Designing a minibinder against a bacterial ATP-binding protein

An exposed leucine, set among acidic neighbours on a helix, marks this site on the target, a bacterial ATP-binding protein (possibly one domain of it). The binder has 71 residues and three helices.

Target: MSDPKAPQAGAVLLKHRFPARAEELRSVREVVRREALGQGCAAQCASDIVLAVDEACQNIIRHAYAGRGDGEIVLEIERAGEELLVSLRDFAPIVDPSRIQPRDLDDVRPGGIGTHLIREVMDGANFAPAPPGGGNLFRMRKRVR

Starting binder: DDDELKELLQELLELYDDFIREALEMLENGDYKNPEEARLLELKIKYLRAIMEALREMLENGDYDDFDYFV

Here is the predicted structure of the unmutated complex.
């Protein structure tokens, strides 16, 4: 029970709910940087996580909420072994699957440069299945270095 | 609408410039553990510069249709 090496489900280190507005992102970046450094990330690792979170939040604000301004984002950071798991949950409407235009999201086009940047600086990133109660869930992972 | 996008693009340019300056400072000071980390700093700078160039072109031309490609 006291063995920190055990490969268990991660412990929630941070849960931060905030308005989906660009003016909130400065404080979000500060909180994420502090948590990453506190978990032992070197400055470069912390900076990469901050950048990835910021890019993902910008995406939620512009695309998921389409500029409404009254939505929320829930950020969670968990420690799982040697990795930090970073999750962003929104409560925007789920996109109608019949209207989704397929896009080759796996490094196919110059569009989505922010997504490419996230994938370059993080060890993994993906959308999880739609959670109960609606909304979208985006998960990222990064080794603590 | 267009004013909101213009303000967002300007804020993104400032943010990315800050990240570039941070990465350049790390390279100059040797704040990395090995050559692979130095390469990642250089790659990060390259991506950020490409993003900033695209944002500047959108601001200059007033054509914001491609902005969604940064996600």
């Amino acid at each position: 029970m006291s063995d920190p090496k055990a490969p268990q489900a991660g412990a929630v280190l941070l849960k931060h709910r905030f308005p989906a507005r660009a003016e909130e992102l400065r404080s979000v970046r500060e909180v994420v940087r502090r948590e990453a450094l506190g978990q032992g990330c070197a400055a470069q690792c912390a900076s990469d996580i901050v950048l990835a979170v910021d890019e993902a939040c910008q995406n939620i604000i512009r695309h998921a909420y389409a500029g409404r301004g009254d939505g929320e984002i829930v950020l969670e950071i968990e420690r799982a072994g040697e990795e930090l798991l970073v999750s962003l949950r929104d409560f925007a409407p789920i996109v109608d699957p019949s209207r989704i235009q397929p896009r080759d999201l796996d490094d196919v086009r110059p569009g989505g440069i922010g997504t490419h940047l996230i994938r370059e600086v993080m060890d993994g990133a993906n959308f999880a299945p739609a959670p109960p109660g609606g909304g979208n869930l985006f998960r990222m992972r990064k080794r603590v270095r | 609408d267009d004013d909101e996008l213009k303000e967002l693009l300007q804020e993104l340019l400032e943010l990315y410039d800050d990240f570039i300056r941070e990465a350049l400072e790390m390279l100059e000071n040797g704040d990395y553990k090995n050559p692979e980390e130095a390469r990642l700093l250089e790659l990060k700078i390259k991506y950020l510069r490409a993003i900033m160039e695209a944002l500047r072109e959108m601001l200059e031309n007033g054509d914001y249709d491609d902005f969604d490609y940064f996600v």

All structures and changes in binding here are computed, not measured. Each mutant is made from and compared with the parent, the best design so far. Residues are the binder's unless marked as the target's.

1. Problem: Consider K44->R with Y69->F. Does the pair raise, lower, or preserve predicted binding? Solution: Lowers it. In the parent, K44 on helix 2 forms a salt bridge with target D48, hydrogen-bonds to target S47 and rests against that leucine, target L51. Y69 pairs its backbone with that of target I113. The mutant cannot be placed reliably, so either the bulkier charged group or the missing hydroxyl could be responsible.

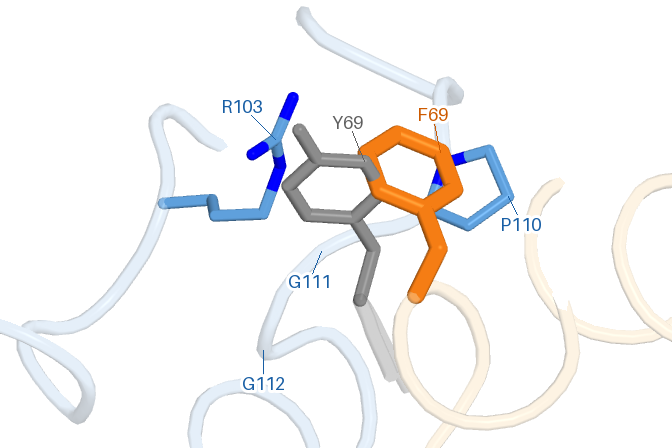
Y69->F near target R103, P110, G111 and G112, with the old side chain gray, the new one orange and target residues blue. Here and below, any dashes link polar atoms that lie close in one sampled model; the text counts only contacts that most of the models share.

2. Problem: Say we put Y16->F, F67->Y and D68->Y into the binder. Gain, loss, or no real change in predicted binding? Solution: Loss. Y16 on helix 1 lies against target L51 and hydrogen-bonds to target E55, while F67 and D68 meet target R62 and H63. Removing the Y16 hydroxyl plausibly costs that bond, but the mutant's position is uncertain and no replacement is isolated.

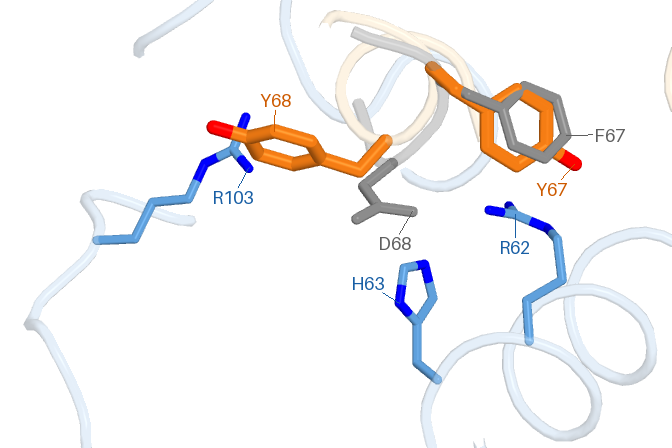
D68->Y and F67->Y, overlaid on the parent's pose, near target R62, H63 and R103.

3. Problem: Is binding predicted to be tighter or looser after E11->G and L48->K? Solution: Much looser. E11 has no steady partner, whereas L48 sits against target L117. No dependable complex emerges. Lysine may bring charge into a greasy patch, and glycine may weaken helix 1.

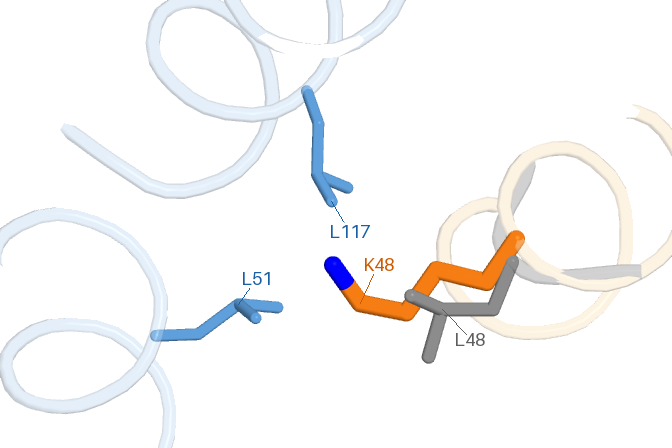
L48->K, overlaid on the parent's pose, near target L51 and L117.

4. Problem: Consider K44->N, Y47->R and V71->Q. Do they raise, lower, or preserve modelled binding? Solution: Lower it sharply. In the parent, Y47 lies across target H116, L117 and E120, and V71 meets target H63. The mutant's contacts are unresolved, but asparagine cannot keep the K44 salt bridge and arginine lacks tyrosine's ring, so both are suspects.

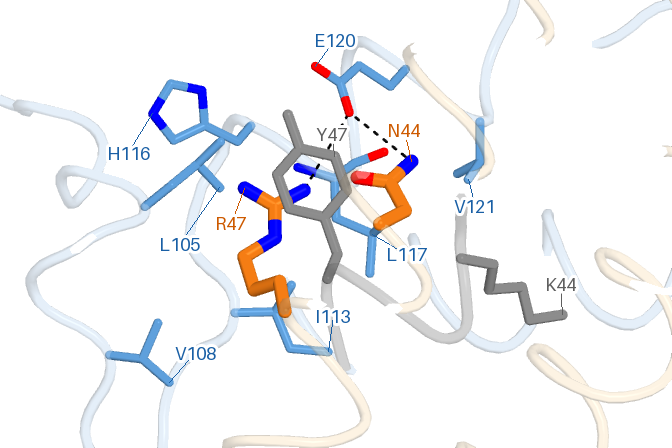
Y47->R and K44->N near target I113, H116, L117, E120 and V121.

5. Problem: Say we introduce Y47->H and D68->N. Gain, loss, or no real change in computed binding? Solution: Loss. Histidine is smaller and more polar than tyrosine and may cover target H116 and L117 less well. With no reliable placement, its effect cannot be separated from that of changing D68 beside target H63.

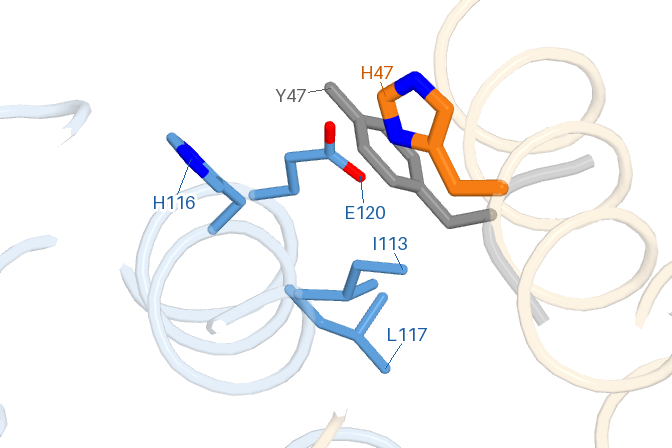
Y47->H near target I113, H116, L117 and E120.

6. Problem: Tighter or looser predicted binding after L48->F and D68->T? Solution: Much looser. The old side chains touch target L117 and H63 respectively; where the new ones sit is unclear. Phenylalanine may crowd a space that fits leucine, and beta-branched threonine may unsettle helix 3.

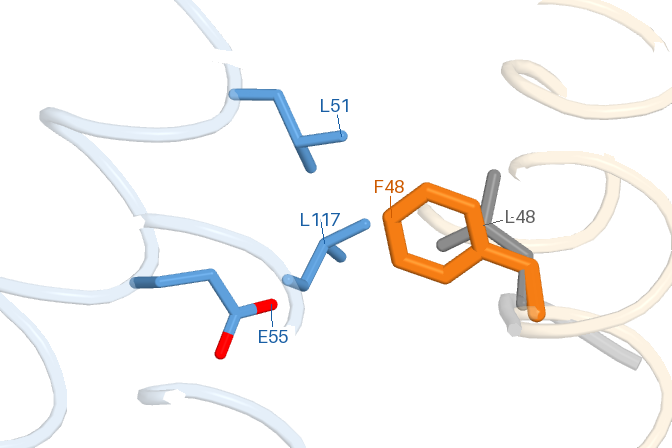
L48->F, overlaid on the parent's pose, near target L51, E55 and L117.

7. Problem: Consider L12->Q with K44->N. Does the pair raise, lower, or preserve expected binding? Solution: Lowers it greatly. L12 only grazes target Q58, and the mutant finds no convincing fit. Every mutant lacking K44 has so far lost ground, which suggests that its bridge to target D48 matters, although a polar residue at 12 could also disturb the binder's fold.

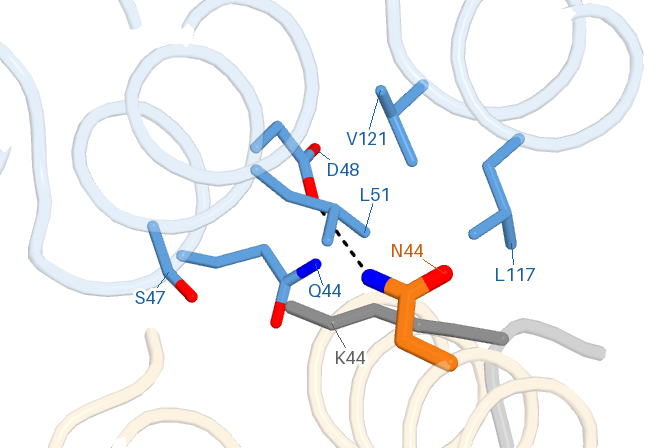
K44->N near target S47, D48 and L51.

8. Problem: Say we make F19->M and Y47->L. Gain, loss, or no real change in predicted binding? Solution: A large loss. The parent lays F19 on target L51 and Y47 on target H116 and L117. Aliphatic side chains may be poor substitutes for these broad rings, though the modelled complex is too uncertain to show it.

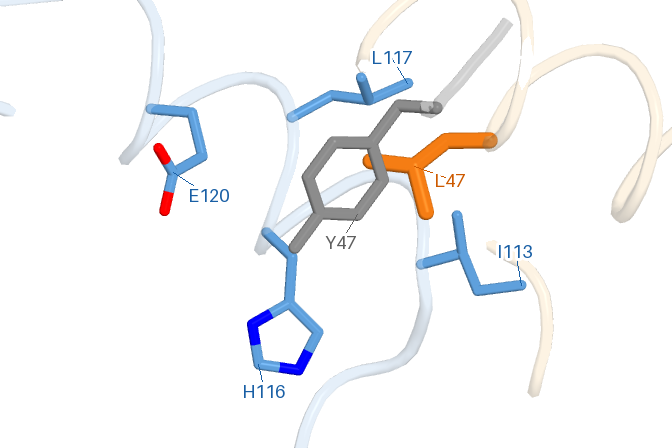
Y47->L near target I113, H116, L117 and E120.

9. Problem: Tighter or looser modelled binding after E11->L and D68->N? Solution: Much tighter. Where E11 has no lasting contact, L11 nestles against target A22 and E23. Nearby, E14 gains a salt bridge with target R26, and L15 gains packing on target L25 and a backbone hydrogen bond with target R29. Position 68 trades its contact with target H63 for a brush with target R62; V71 also leaves target H63, and Y47 leaves target E120. Leucine plausibly seats helix 1 more firmly, though neither replacement is tested alone. Both carry forward in the new parent.

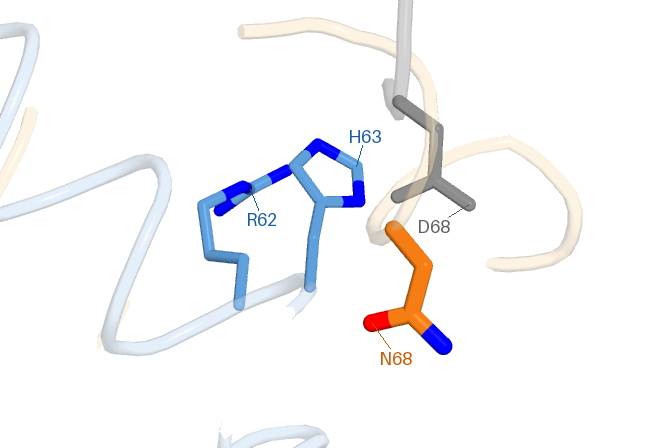
D68->N near target R62 and H63.

10. Problem: Consider L43->N, Y47->S and F70->T. Do they raise, lower, or preserve predicted binding? Solution: Lower it sharply. In this parent, L43 meets target E120, F70 meets target P110, and Y47 covers target L105, I113, H116 and L117, hydrogen-bonding to the histidine. N43 and S47 hold no steady contact, and T70 only skims target G111 and G112. K33, E37 and K44 lose contacts too. Small polar side chains apparently cannot fill the vacated space.

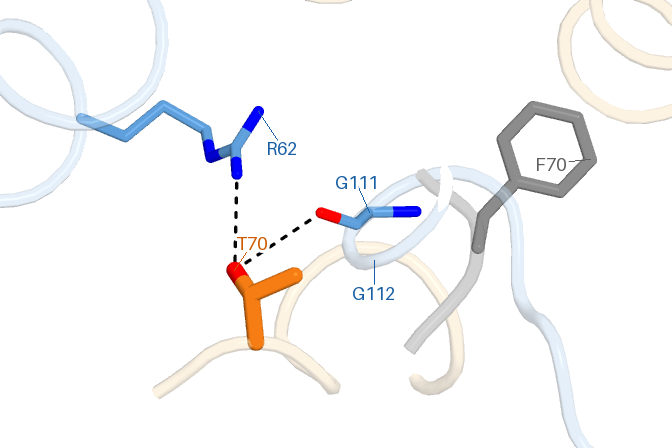
F70->T, with the parent overlaid on the mutant's pose, near target R62, G111 and G112.

11. Problem: Say we introduce L40->R, F67->Y and Y69->I. Gain, loss, or no real change in expected binding? Solution: Loss. L40 rests on target E120, which R40 hardly reaches despite its complementary charge. Y67 still lies against target R62 but lacks the backbone hydrogen bond of F67, and I69 loses the backbone pairing with target G111. L48 gains target L51, while L15, K33 and Y47 lose contacts, so the cost may be spread widely.

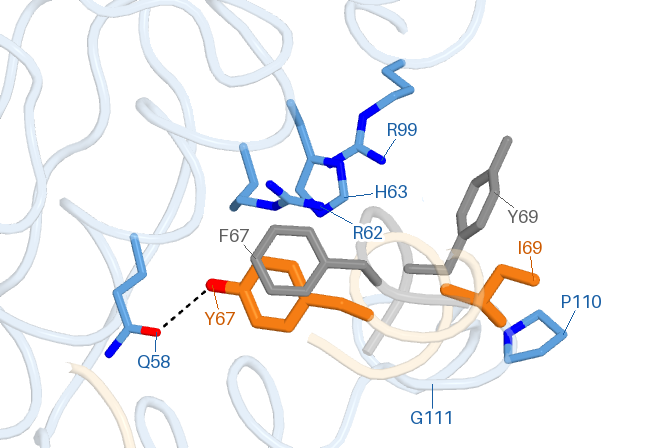
Y69->I and F67->Y near target R62, H63, P110 and G111.

12. Problem: Tighter or looser computed binding after K44->V and V71->T? Solution: Much looser. V44 touches target L51 but gives up the salt bridge with target D48 and the packing on target V121. V71 sits against target Q58 and R62, whereas T71 merely grazes target R62 and T115. The lost bridge fits the earlier asparagine mutants, but the weakened tail contact may contribute.

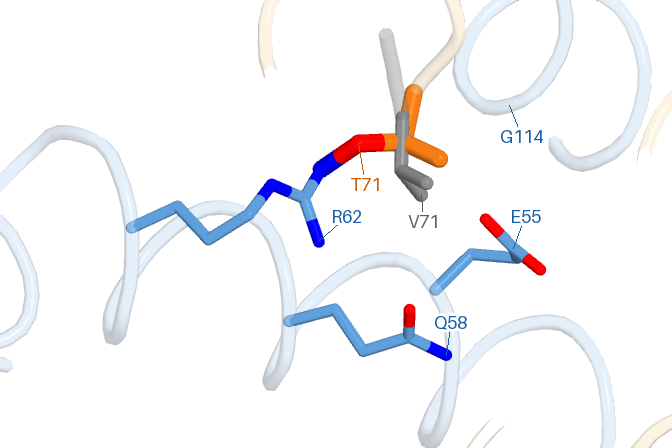
V71->T near target E55, Q58, R62 and G114.

13. Problem: Consider E22->Y, L40->Y and Y47->L. Do they raise, lower, or preserve modelled binding? Solution: Lower it greatly. E22 forms a salt bridge with target R33 and a hydrogen bond with target S47. The mutant removes that charge, adds bulk beside target E120 and again drops the ring at 47. It has no trustworthy placement to reveal which matters most.

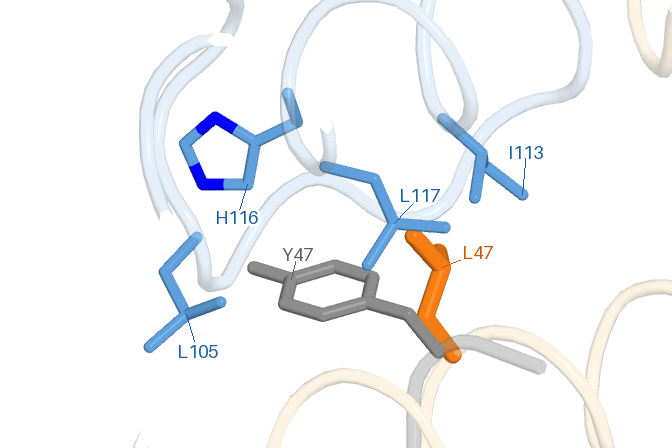
Y47->L, overlaid on the parent's pose, near target L105, I113, H116 and L117.

14. Problem: Say we make Y32->A, K33->Q and F67->Y. Gain, loss, or no real change in predicted binding? Solution: Gain. Loop position 32 brushes target Q44 before and after. Q33 loses the hydrogen bond from K33 to the backbone of target R145, but E37 gains a salt bridge with that arginine, perhaps helped by the removal of a nearby positive charge. Y67 stays on target R62 without the backbone bond, and D18 loses its bridge to target R29. Since F67->Y also occurs in mutant 11, the loop replacements are plausible but unproven causes. All three pass into the new parent.

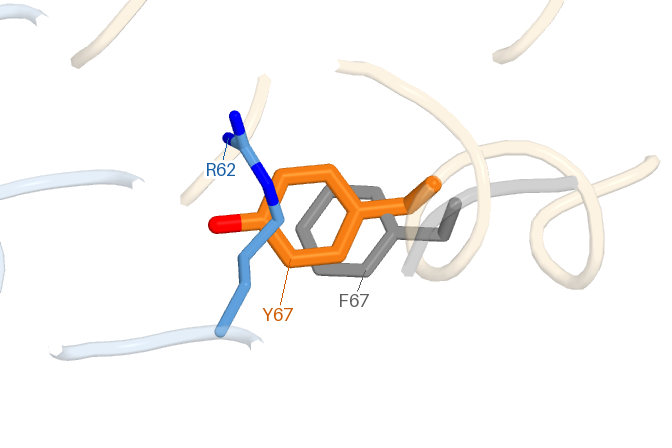
F67->Y beside target R62.

15. Problem: Tighter or looser expected binding after M26->L and V71->T? Solution: Much looser. M26 lies on target A43 and Q44, and V71 now pairs its backbone with that of target G111. Branched leucine may fit less well than flexible methionine, but V71->T also appears in mutant 12. Without a reliable complex, the cause stays open.

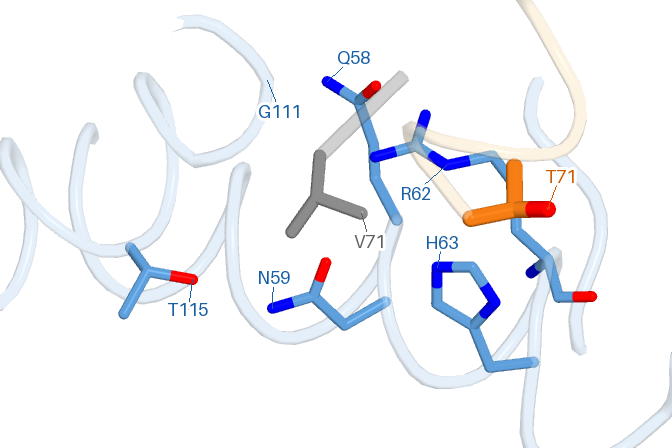
V71->T, overlaid on the parent's pose, near target Q58, R62, G111 and T115.

16. Problem: Consider L12->H with E37->G. Does the pair raise, lower, or preserve computed binding? Solution: Lowers it sharply. H12 turns a glancing touch on target Q58 into packing and a hydrogen bond, and Y67 gains a backbone bond with target R62. G37 keeps the backbone bond with target Q44 but loses the side-chain contacts there and the salt bridge with target R145. These losses, or a less stable fold, seem to outweigh both the gains and the relief of repulsion from target D48.

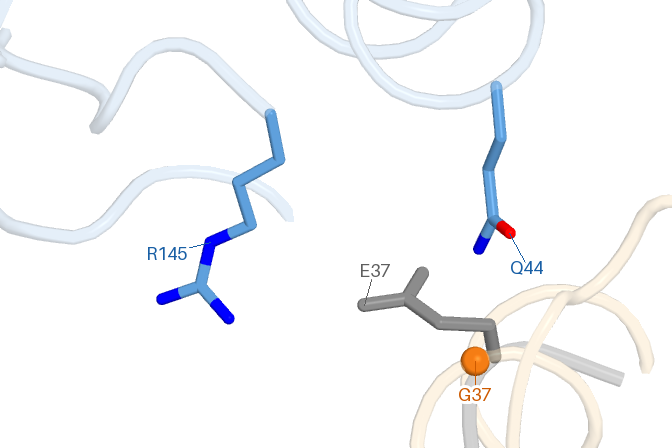
E37->G near target Q44 and R145.

17. Problem: Say we introduce D18->E, L43->T and Y47->I. Gain, loss, or no real change in modelled binding? Solution: A large loss. Position 18 stays marginal, and T43 still meets target E120. I47 keeps target H116 and L117 but exchanges target I113 for target E120. E14 loses its bridge to target R26, although L12 and L48 gain packing. The missing ring and bridge are the likeliest costs.

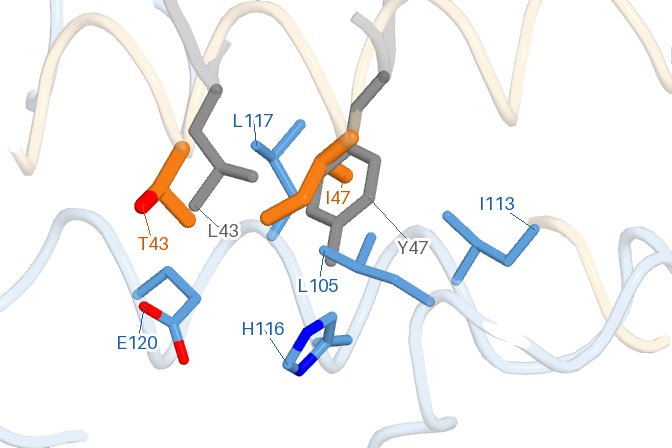
Y47->I and L43->T near target I113, H116, L117 and E120.

The best design is mutant 14, which carries E11->L, Y32->A, K33->Q, F67->Y and D68->N. It is predicted to bind far better than the start, through a confidently modelled interface.

Final binder: DDDELKELLQLLLELYDDFIREALEMLENGDAQNPEEARLLELKIKYLRAIMEALREMLENGDYDDYNYFV

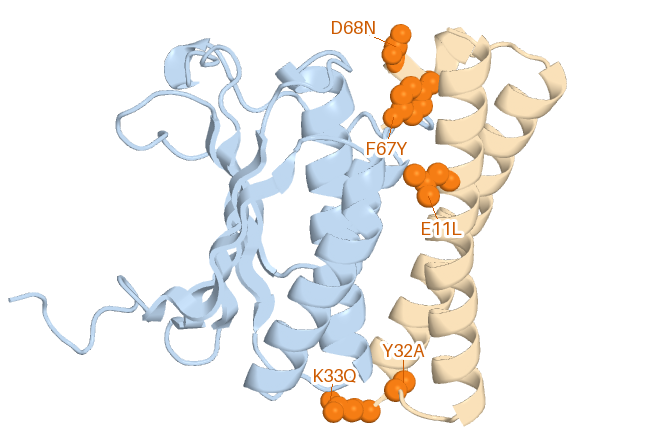
The final complex, with the target pale blue, the binder pale orange and side chains that differ from the start as orange spheres.

On helix 1, the predictions favor hydrophobic side chains bordered by polar partners: L11 on target A22, L15 on target L25, F19 on target V50 and L51, and M26 on target A43 and Q44. Acids at 14 and 22 pair with target R26 and R33, and Y16 hydrogen-bonds to target E55 and Q58.

On helix 2, they favor glutamate at 37 for target Q44 and R145, leucines at 40 and 43 against target E120, lysine at 44 for target D48, and tyrosine at 47 over target I113, H116 and L117. Near the C-terminus, they favor an aromatic ring at 67 on target R62 and valine at 71, its backbone paired with target G111.

They disfavor replacing K44 or Y47, even conservatively, putting charge or bulk at 48, introducing glycine into the helices, and making 12 or 71 polar. Because every mutant combines replacements, these preferences are inferences, firmest where losses recur, at 44 and 47.